An arginine on a strand of a bacterial histidine kinase marks the site considered here, beside a helix bearing both positive and negative charges. The binder is a nanobody. Every structure and binding effect described is inferred by computation, not observed.

Target sequence: MSELRELARGIHPAILTEEGLGAAVESAAGRSAVPVQVHIDLNGRMPEPVEATAYFVVTESLANVAKYAHASSVRVEVARRDGTLHVEVSDDGQGGADIGRGSGLRGLEDRVAAVGGRLRIESPMGNGTRVVAEIPSDA

Starting nanobody: QVQLQESGGGLVQAGGSLRLSCAVSGIIFDDYMFYWYRQAPGKQRELVAIILRSGSKRYADSAKGRFTISRDNTKNTVYLQMDNLKPEDTAVYYCNAGTMTSDYWGQGTQVTVSS

Here is the predicted structure of the unmutated complex.
């Protein structure tokens, strides 16, 4: 069973709790079949809902890449800037992600909004998919 | 074309109440989350409240217990009920309909709270 299933049930992987968001993201990236470039710029810990939501954005985005993107590579950025946590996942795949009703991306948007954040996506046909979450890091 | 039109602002004494409305057209209302933001002169625009597609709500700390966001899907209208108003609530209030790919804003409505 994947760590994604555990996170969806509200059971966090031990690495997120014990070692923090950066280590958890690097671990998830290491399990990706598609090569992932990871950039982490974090200082200290953030509230559990913030870290859990950011981790969920990364893992759901990587799962979507594996299922749909036909990508050669993925870039993941997780950085804390001026009280805001920036999470970005960009692939070089086919683009054209389904953002309609019933898509997994709408569920992701709902999860981010529940912690006061905002989710954006750019997925033009033929030019990959870029998913960006901005989450208030002090909540 | 998408239109968001705020109304219900005005001048009110501290301790008073106002109800803001945001009439929405040009989109499938049920597919959107809605936001209220506010901006006082010389300050950054700040989030006040969110209402999710499910109807679940979230508030900034400054609004909790005093403000209530709601949506009426039959009238394509979002509301912000503001009670126990304070001078620091003085701002232009903006309705926003956002998705992952689009960001629609109203023109704003002025709320002025006098002591």
């Amino acid at each position: 069973m994947s760590e994604l299933r555990e996170l969806a049930r509200g059971i966090h992987p031990a690495i997120l709790t014990e070692e923090g968001l950066g280590a958890a993201v690097e671990s998830a990236a290491g399990r990706s079949a598609v090569p992932v470039q990871v950039h982490i710029d974090l200082n200290g810990r953030m509230p559990e809902p913030v870290e859990a939501t950011a981790y969920f954005v990364v893992t759901e985005s990587l799962a979507n890449v594996a299922k749909y993107a036909h990508a050669s590579s993925v870039r993941v950025e997780v950085a804390r800037r001026d009280g805001t946590l920036h999470v970005e996942v960009s692939d070089d795949g086919q683009g054209g992600a389904d953002i309609g009703r019933g898509s997994g991306l709408r569920g992701l948007e709902d999860r981010v909004a529940a912690v006061g954040g905002r989710l954006r996506i750019e997925s033009p046909m033929g030019n990959g998919t870029r998913v960006v979450a901005e989450i208030p890091s002090d909540a | 074309q998408v239109q968001l039109q705020e109304s219900g602002g005005g001048l009110v004494q501290a301790g008073g109440s106002l109800r803001l409305s945001c009439a929405v057209s040009g989109i499938i209302f049920d597919d959107y989350m809605f936001y209220w933001y506010r901006q006082a002169p010389g300050k950054q625009r700040e989030l006040v409240a969110i209402i999710l597609r499910s109807g679940s709500k979230r508030y900034a700390d400054s609004a909790k217990g005093r403000f209530t966001i709601s949506r009426d899907n039959t009238k394509n209208t979002v509301y912000l009920q503001m009670d126990n108003l304070k001078p620091e609530d003085t701002a232009v209030y903006y309705c926003n309909a956002g998705t992952m790919t689009s960001d629609y804003w109203g023109q704003g409505t002025q709320v002025t709270v006098s002591s």

Numbering runs sequentially along each chain, not by an antibody scheme. That arginine is the target's R118, met at the start by the binder's Y35, N96 and D103. The binder's D31 and R53 pair with charges on and near the helix, while its M100 reaches between helix and strand. Each round makes one replacement in the running best nanobody.

Q: What does M100L do in CDR3?

A: It gives a poorer predicted binder. The methionine lies against the target's I99, L105, R106, E109, L119 and I121, and its backbone hydrogen-bonds to E109 and I121. With leucine, the nanobody cannot be placed reliably. A flexible, unbranched side chain may fit this space better.

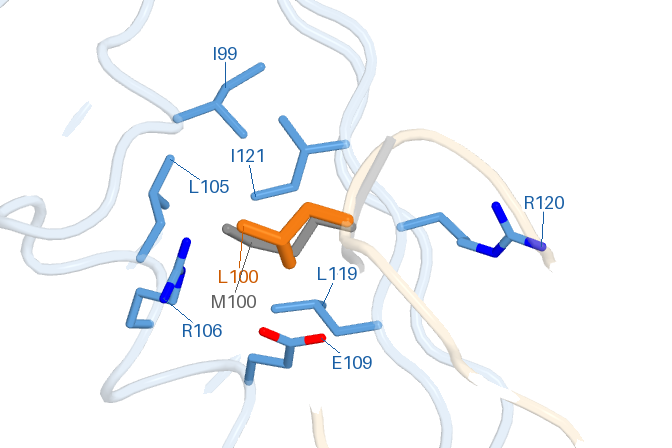
M100L among target residues including I99, L105, E109 and I121, with the old side chain gray, the new one orange and the target's residues blue. Throughout, dashed lines are the polar contacts of just the one model drawn; some don't hold up in repeat predictions, and the text doesn't count them.

Q: How does D31F fare in CDR1?

A: The predicted binder is far poorer. Aspartate forms salt bridges with the target's R101 and R106, which phenylalanine cannot do, and no dependable complex emerges. These arginines probably favor a negative partner.

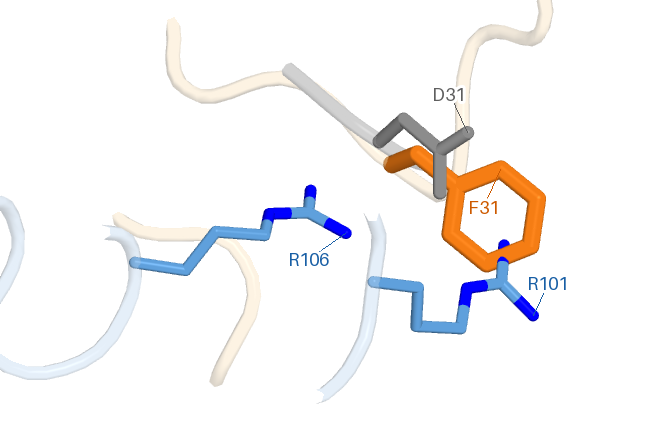
D31F, overlaid on the earlier pose, beside the target's R101 and R106.

Q: What about Y35S, also in CDR1?

A: Serine makes a far poorer predicted binder. Tyrosine rests against the target's R118, and the variant's position on the target is uncertain. Serine is presumably too short to support the arginine.

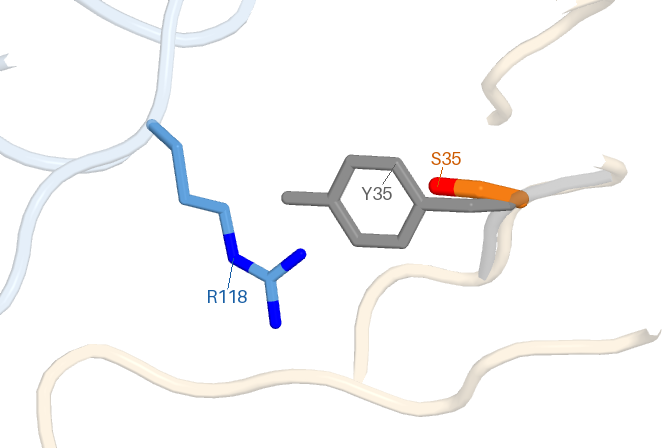
Y35S, overlaid on the earlier pose, with the target's R118.

Q: In CDR2, what follows from R58I?

A: It is a comparable predicted binder, and the starting design remains the running best. Arginine touches the target's V115 and G116 and hydrogen-bonds to the backbone of A114. Isoleucine simply leans on A114, and the binder's D31 loses its salt bridge to the target's R106. The contacts do not explain why these losses cost so little.

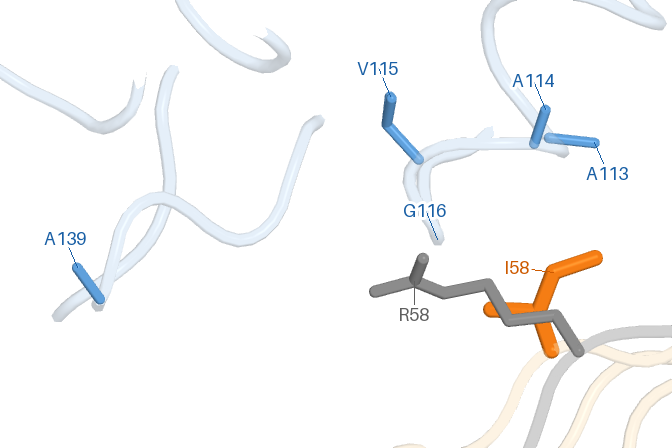
R58I near the target's A114, V115 and G116.

Q: Suppose the CDR2 replacement is L52K instead?

A: The result is a much poorer predicted binder. Leucine sits against the target's A113 on the helix, whereas the lysine variant finds no convincing placement. A likely reason is that alanine's methyl group offers nothing to offset burying a charge.

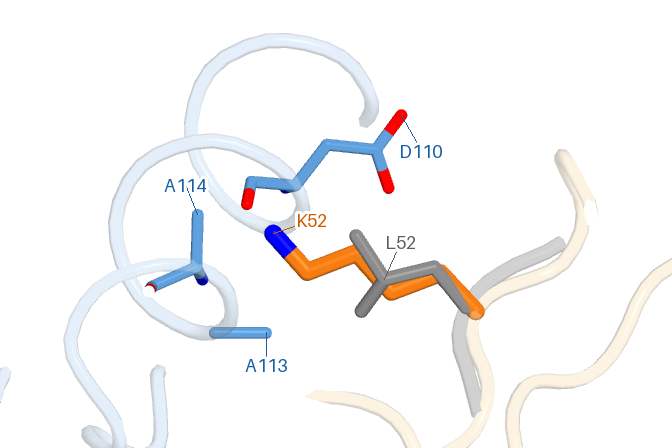
L52K, overlaid on the earlier pose, by the target's D110, A113 and A114.

Q: What happens with D103E in CDR3?

A: The predicted binder is about as good, so aspartate stays. It forms salt bridges with the target's R118 and R120. Glutamate gives up R120 but keeps the bridge to R118 and also lies against that side chain. Either acid seems acceptable here.

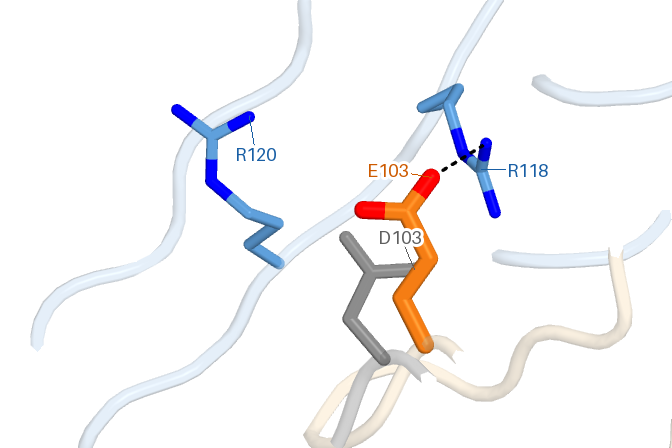
D103E with the target's R118 and R120.

Q: Where does Y35L lead?

A: To a far poorer predicted binder. The tyrosine that meets the target's R118 is gone, and the complex can no longer be modelled with confidence. Since neither serine nor leucine substitutes, hydrophobicity alone seems insufficient. Tyrosine's flat ring, a natural partner for arginine, or its hydroxyl may be needed.

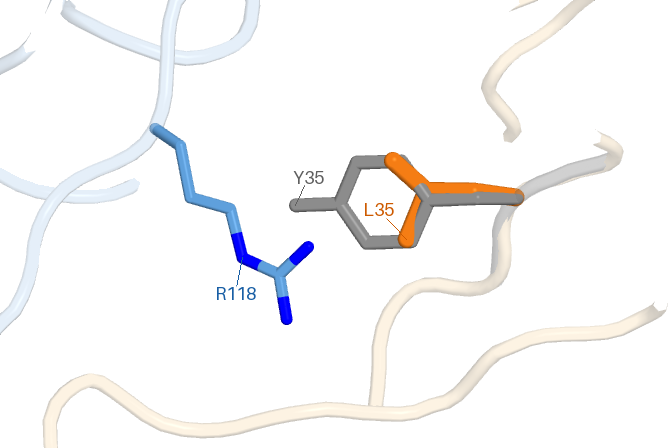
Y35L, overlaid on the earlier pose, next to the target's R118.

Q: And D31G?

A: This is a poorer predicted binder. Glycine cannot make aspartate's salt bridges to the target's R101 and R106, and the binding arrangement becomes uncertain. With both a large and a tiny neutral residue falling short, the missing charge is the likeliest shared cause.

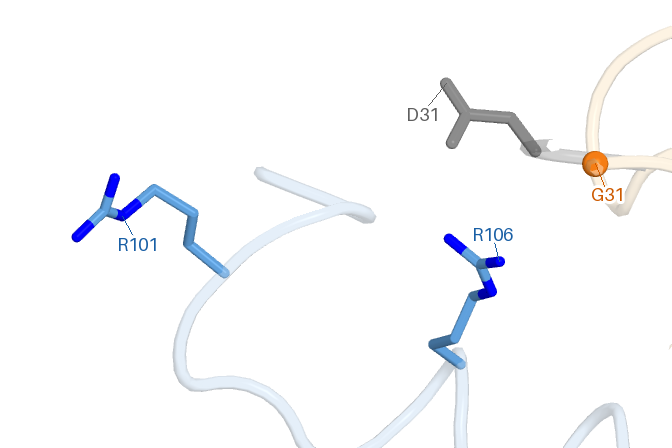
D31G beside the target's R101 and R106.

Q: What does G98F do in CDR3?

A: It yields a better predicted binder and becomes the running best. Glycine only grazes the target's E109 and R118, while phenylalanine lies along R118, L119 and R120. Covering this strand appears to outweigh a lost contact between the binder's M33 and the target's D110.

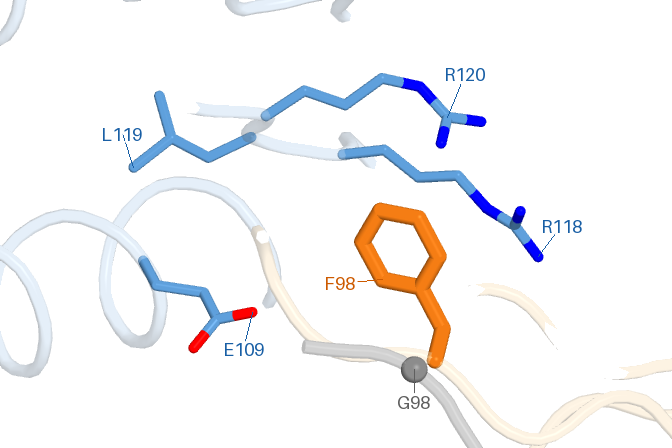
G98F with the target's E109, R118, L119 and R120.

Q: With F98 in the binder, how does M100L fare?

A: Again the predicted binder is poorer. This time leucine keeps methionine's backbone hydrogen bonds and most of its neighbors, exchanging the target's R120 for R106. Elsewhere, the binder's D31 and R53 trade a salt bridge and a packing contact with the target's R106 for hydrogen bonds, and its T99 gains a hydrogen bond to the target's E109. These mixed changes offer no clear explanation, though both rounds favor methionine.

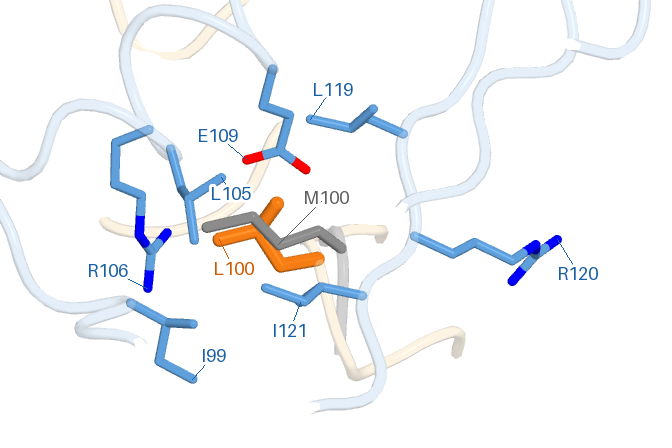
M100L amid the target's I99, L105, R106, E109, L119 and I121.

Q: What comes of R58Y?

A: A far better predicted binder, carried forward along with G98F. Tyrosine touches the target's V115 and G116, just as arginine does. Around it, the binder's Y35 gains a hydrogen bond to the backbone of the target's G117, and framework residue L47 reaches the target's G116, although the binder's M100 leaves the target's L119. The ring may seat the nanobody more snugly where the helix ends.

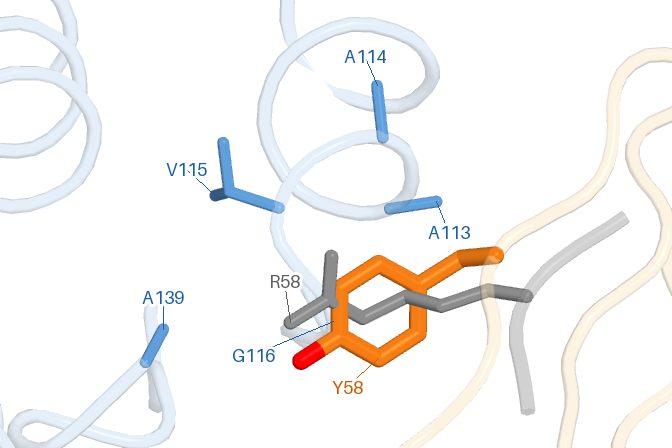
R58Y beside the target's A114, V115 and G116.

Q: How does Y58N compare with that running best?

A: It is a far poorer predicted binder. Asparagine hydrogen-bonds to the backbone of the target's A114 but abandons V115 and G116. The binder's L47 also loses the target's G116, while its M100 regains the target's L119. A hydrogen bond apparently cannot replace the ring's broad surface.

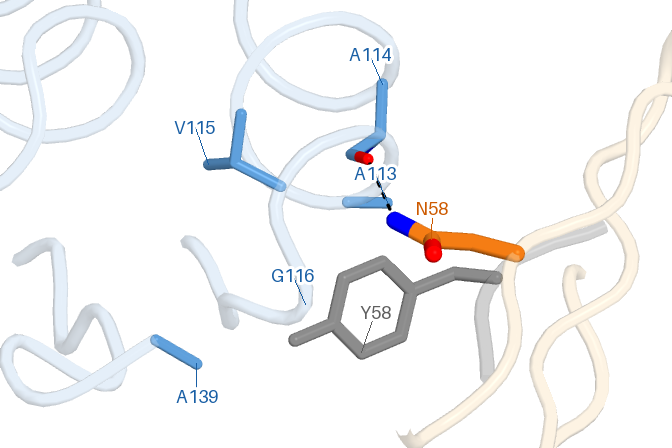
Y58N near the target's A114, V115 and G116.

Q: What is the effect of F98W?

A: Tryptophan makes a poorer predicted binder. It still contacts the target's R118 and R120, but hydrogen-bonds to the backbone of L119 instead of resting on that residue. The binder's M100 recovers the target's L119, yet its N96 and D103 lose their hydrogen bond and salt bridge to the target's R118. The larger ring may disturb that polar network.

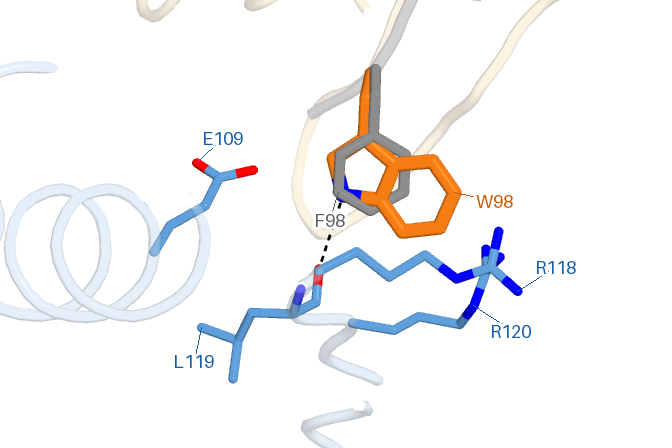
F98W along the target's R118, L119 and R120.

Q: And D103W?

A: The predicted binder is much poorer. Aspartate pairs with the target's R118 and R120, and with tryptophan no trustworthy arrangement is found. Since glutamate is tolerated in an earlier round, lost charge is a plausible cause, though bulk may contribute.

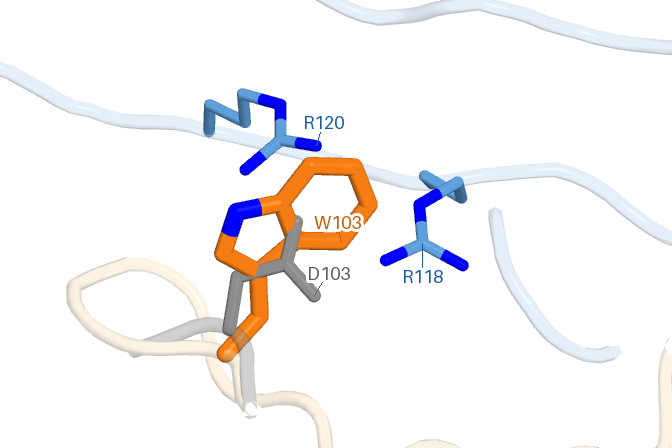
D103W, overlaid on the earlier pose, with the target's R118 and R120.

Q: What does R53G do in CDR2?

A: It produces a far poorer predicted binder. Arginine presses against the target's like-charged R106, but also forms salt bridges with E109 and D110. Glycine leaves the nanobody without a reliable placement, suggesting that the attractions outweigh the repulsion.

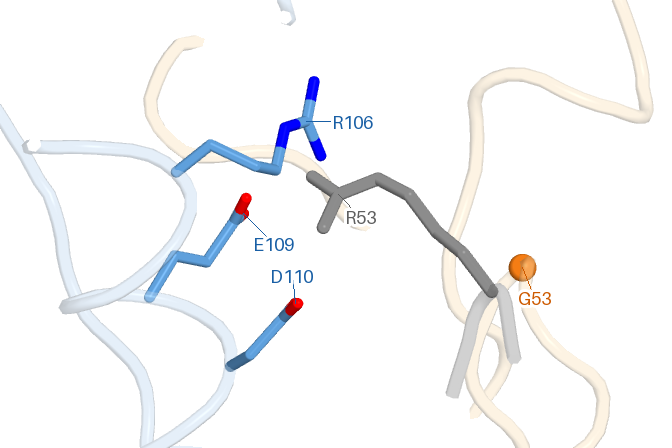
R53G, overlaid on the earlier pose, by the target's R106, E109 and D110.

Q: How does Y58E turn out?

A: Glutamate gives a far poorer predicted binder. It touches the target's A114 in place of tyrosine's V115 and G116. As with asparagine, coverage of the helix end is lost, and this uncharged patch probably offers an acid little in return.

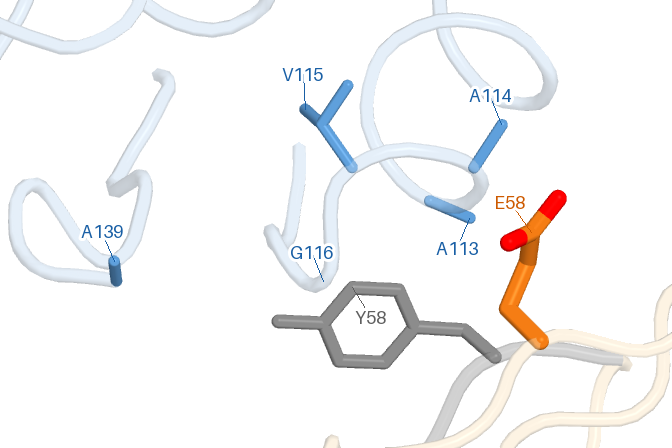
Y58E next to the target's A114, V115 and G116.

Q: In CDR1, what happens with M33L?

A: Leucine makes a better predicted binder and joins the running best. Methionine contacts the target's E109 and A113, leucine only E109. Meanwhile the binder's M100 shifts from the target's R120 to L119. The contacts do not readily account for the gain, though a less flexible side chain may be easier to hold in place.

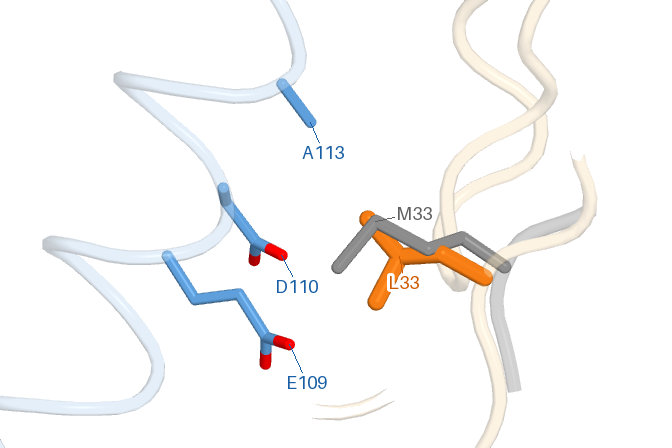
M33L with the target's E109, D110 and A113.

The best design overall is M33L/R58Y/G98F, a far better predicted binder than the start, with a confidently modelled interface.

Final sequence: QVQLQESGGGLVQAGGSLRLSCAVSGIIFDDYLFYWYRQAPGKQRELVAIILRSGSKYYADSAKGRFTISRDNTKNTVYLQMDNLKPEDTAVYYCNAFTMTSDYWGQGTQVTVSS

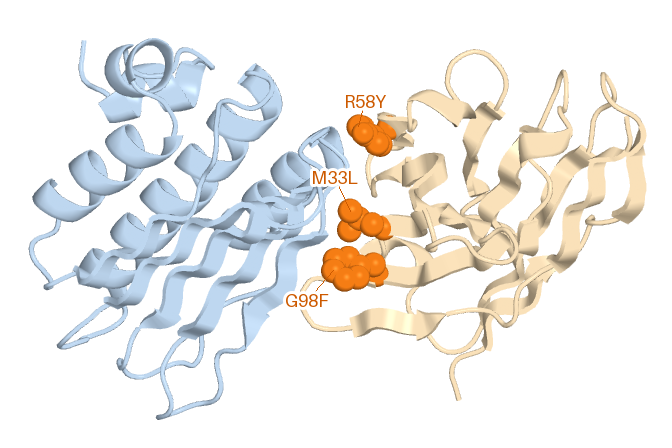
The whole final complex, with the target pale blue, the binder pale orange and the side chains of M33L/R58Y/G98F as orange spheres.

What, then, does this target want? The predictions favor aromatic rings on the binder over the strand and the end of the helix: Y35 against the target's R118, F98 along its R118 to R120, and Y58 over its V115 and G116. They also favor complementary charges, with the binder's D31 facing the target's R101 and R106, the binder's R53 facing the target's E109 and D110, and an acid at binder position 103 near the strand's arginines. Along the helix they prefer leucine at binder positions 33 and 52, and between helix and strand, methionine at 100.

In the binder, the predictions argue against removing those charges, putting lysine at 52 or leucine at 100, shrinking Y35, exchanging Y58 for asparagine or glutamate, and enlarging F98 to tryptophan.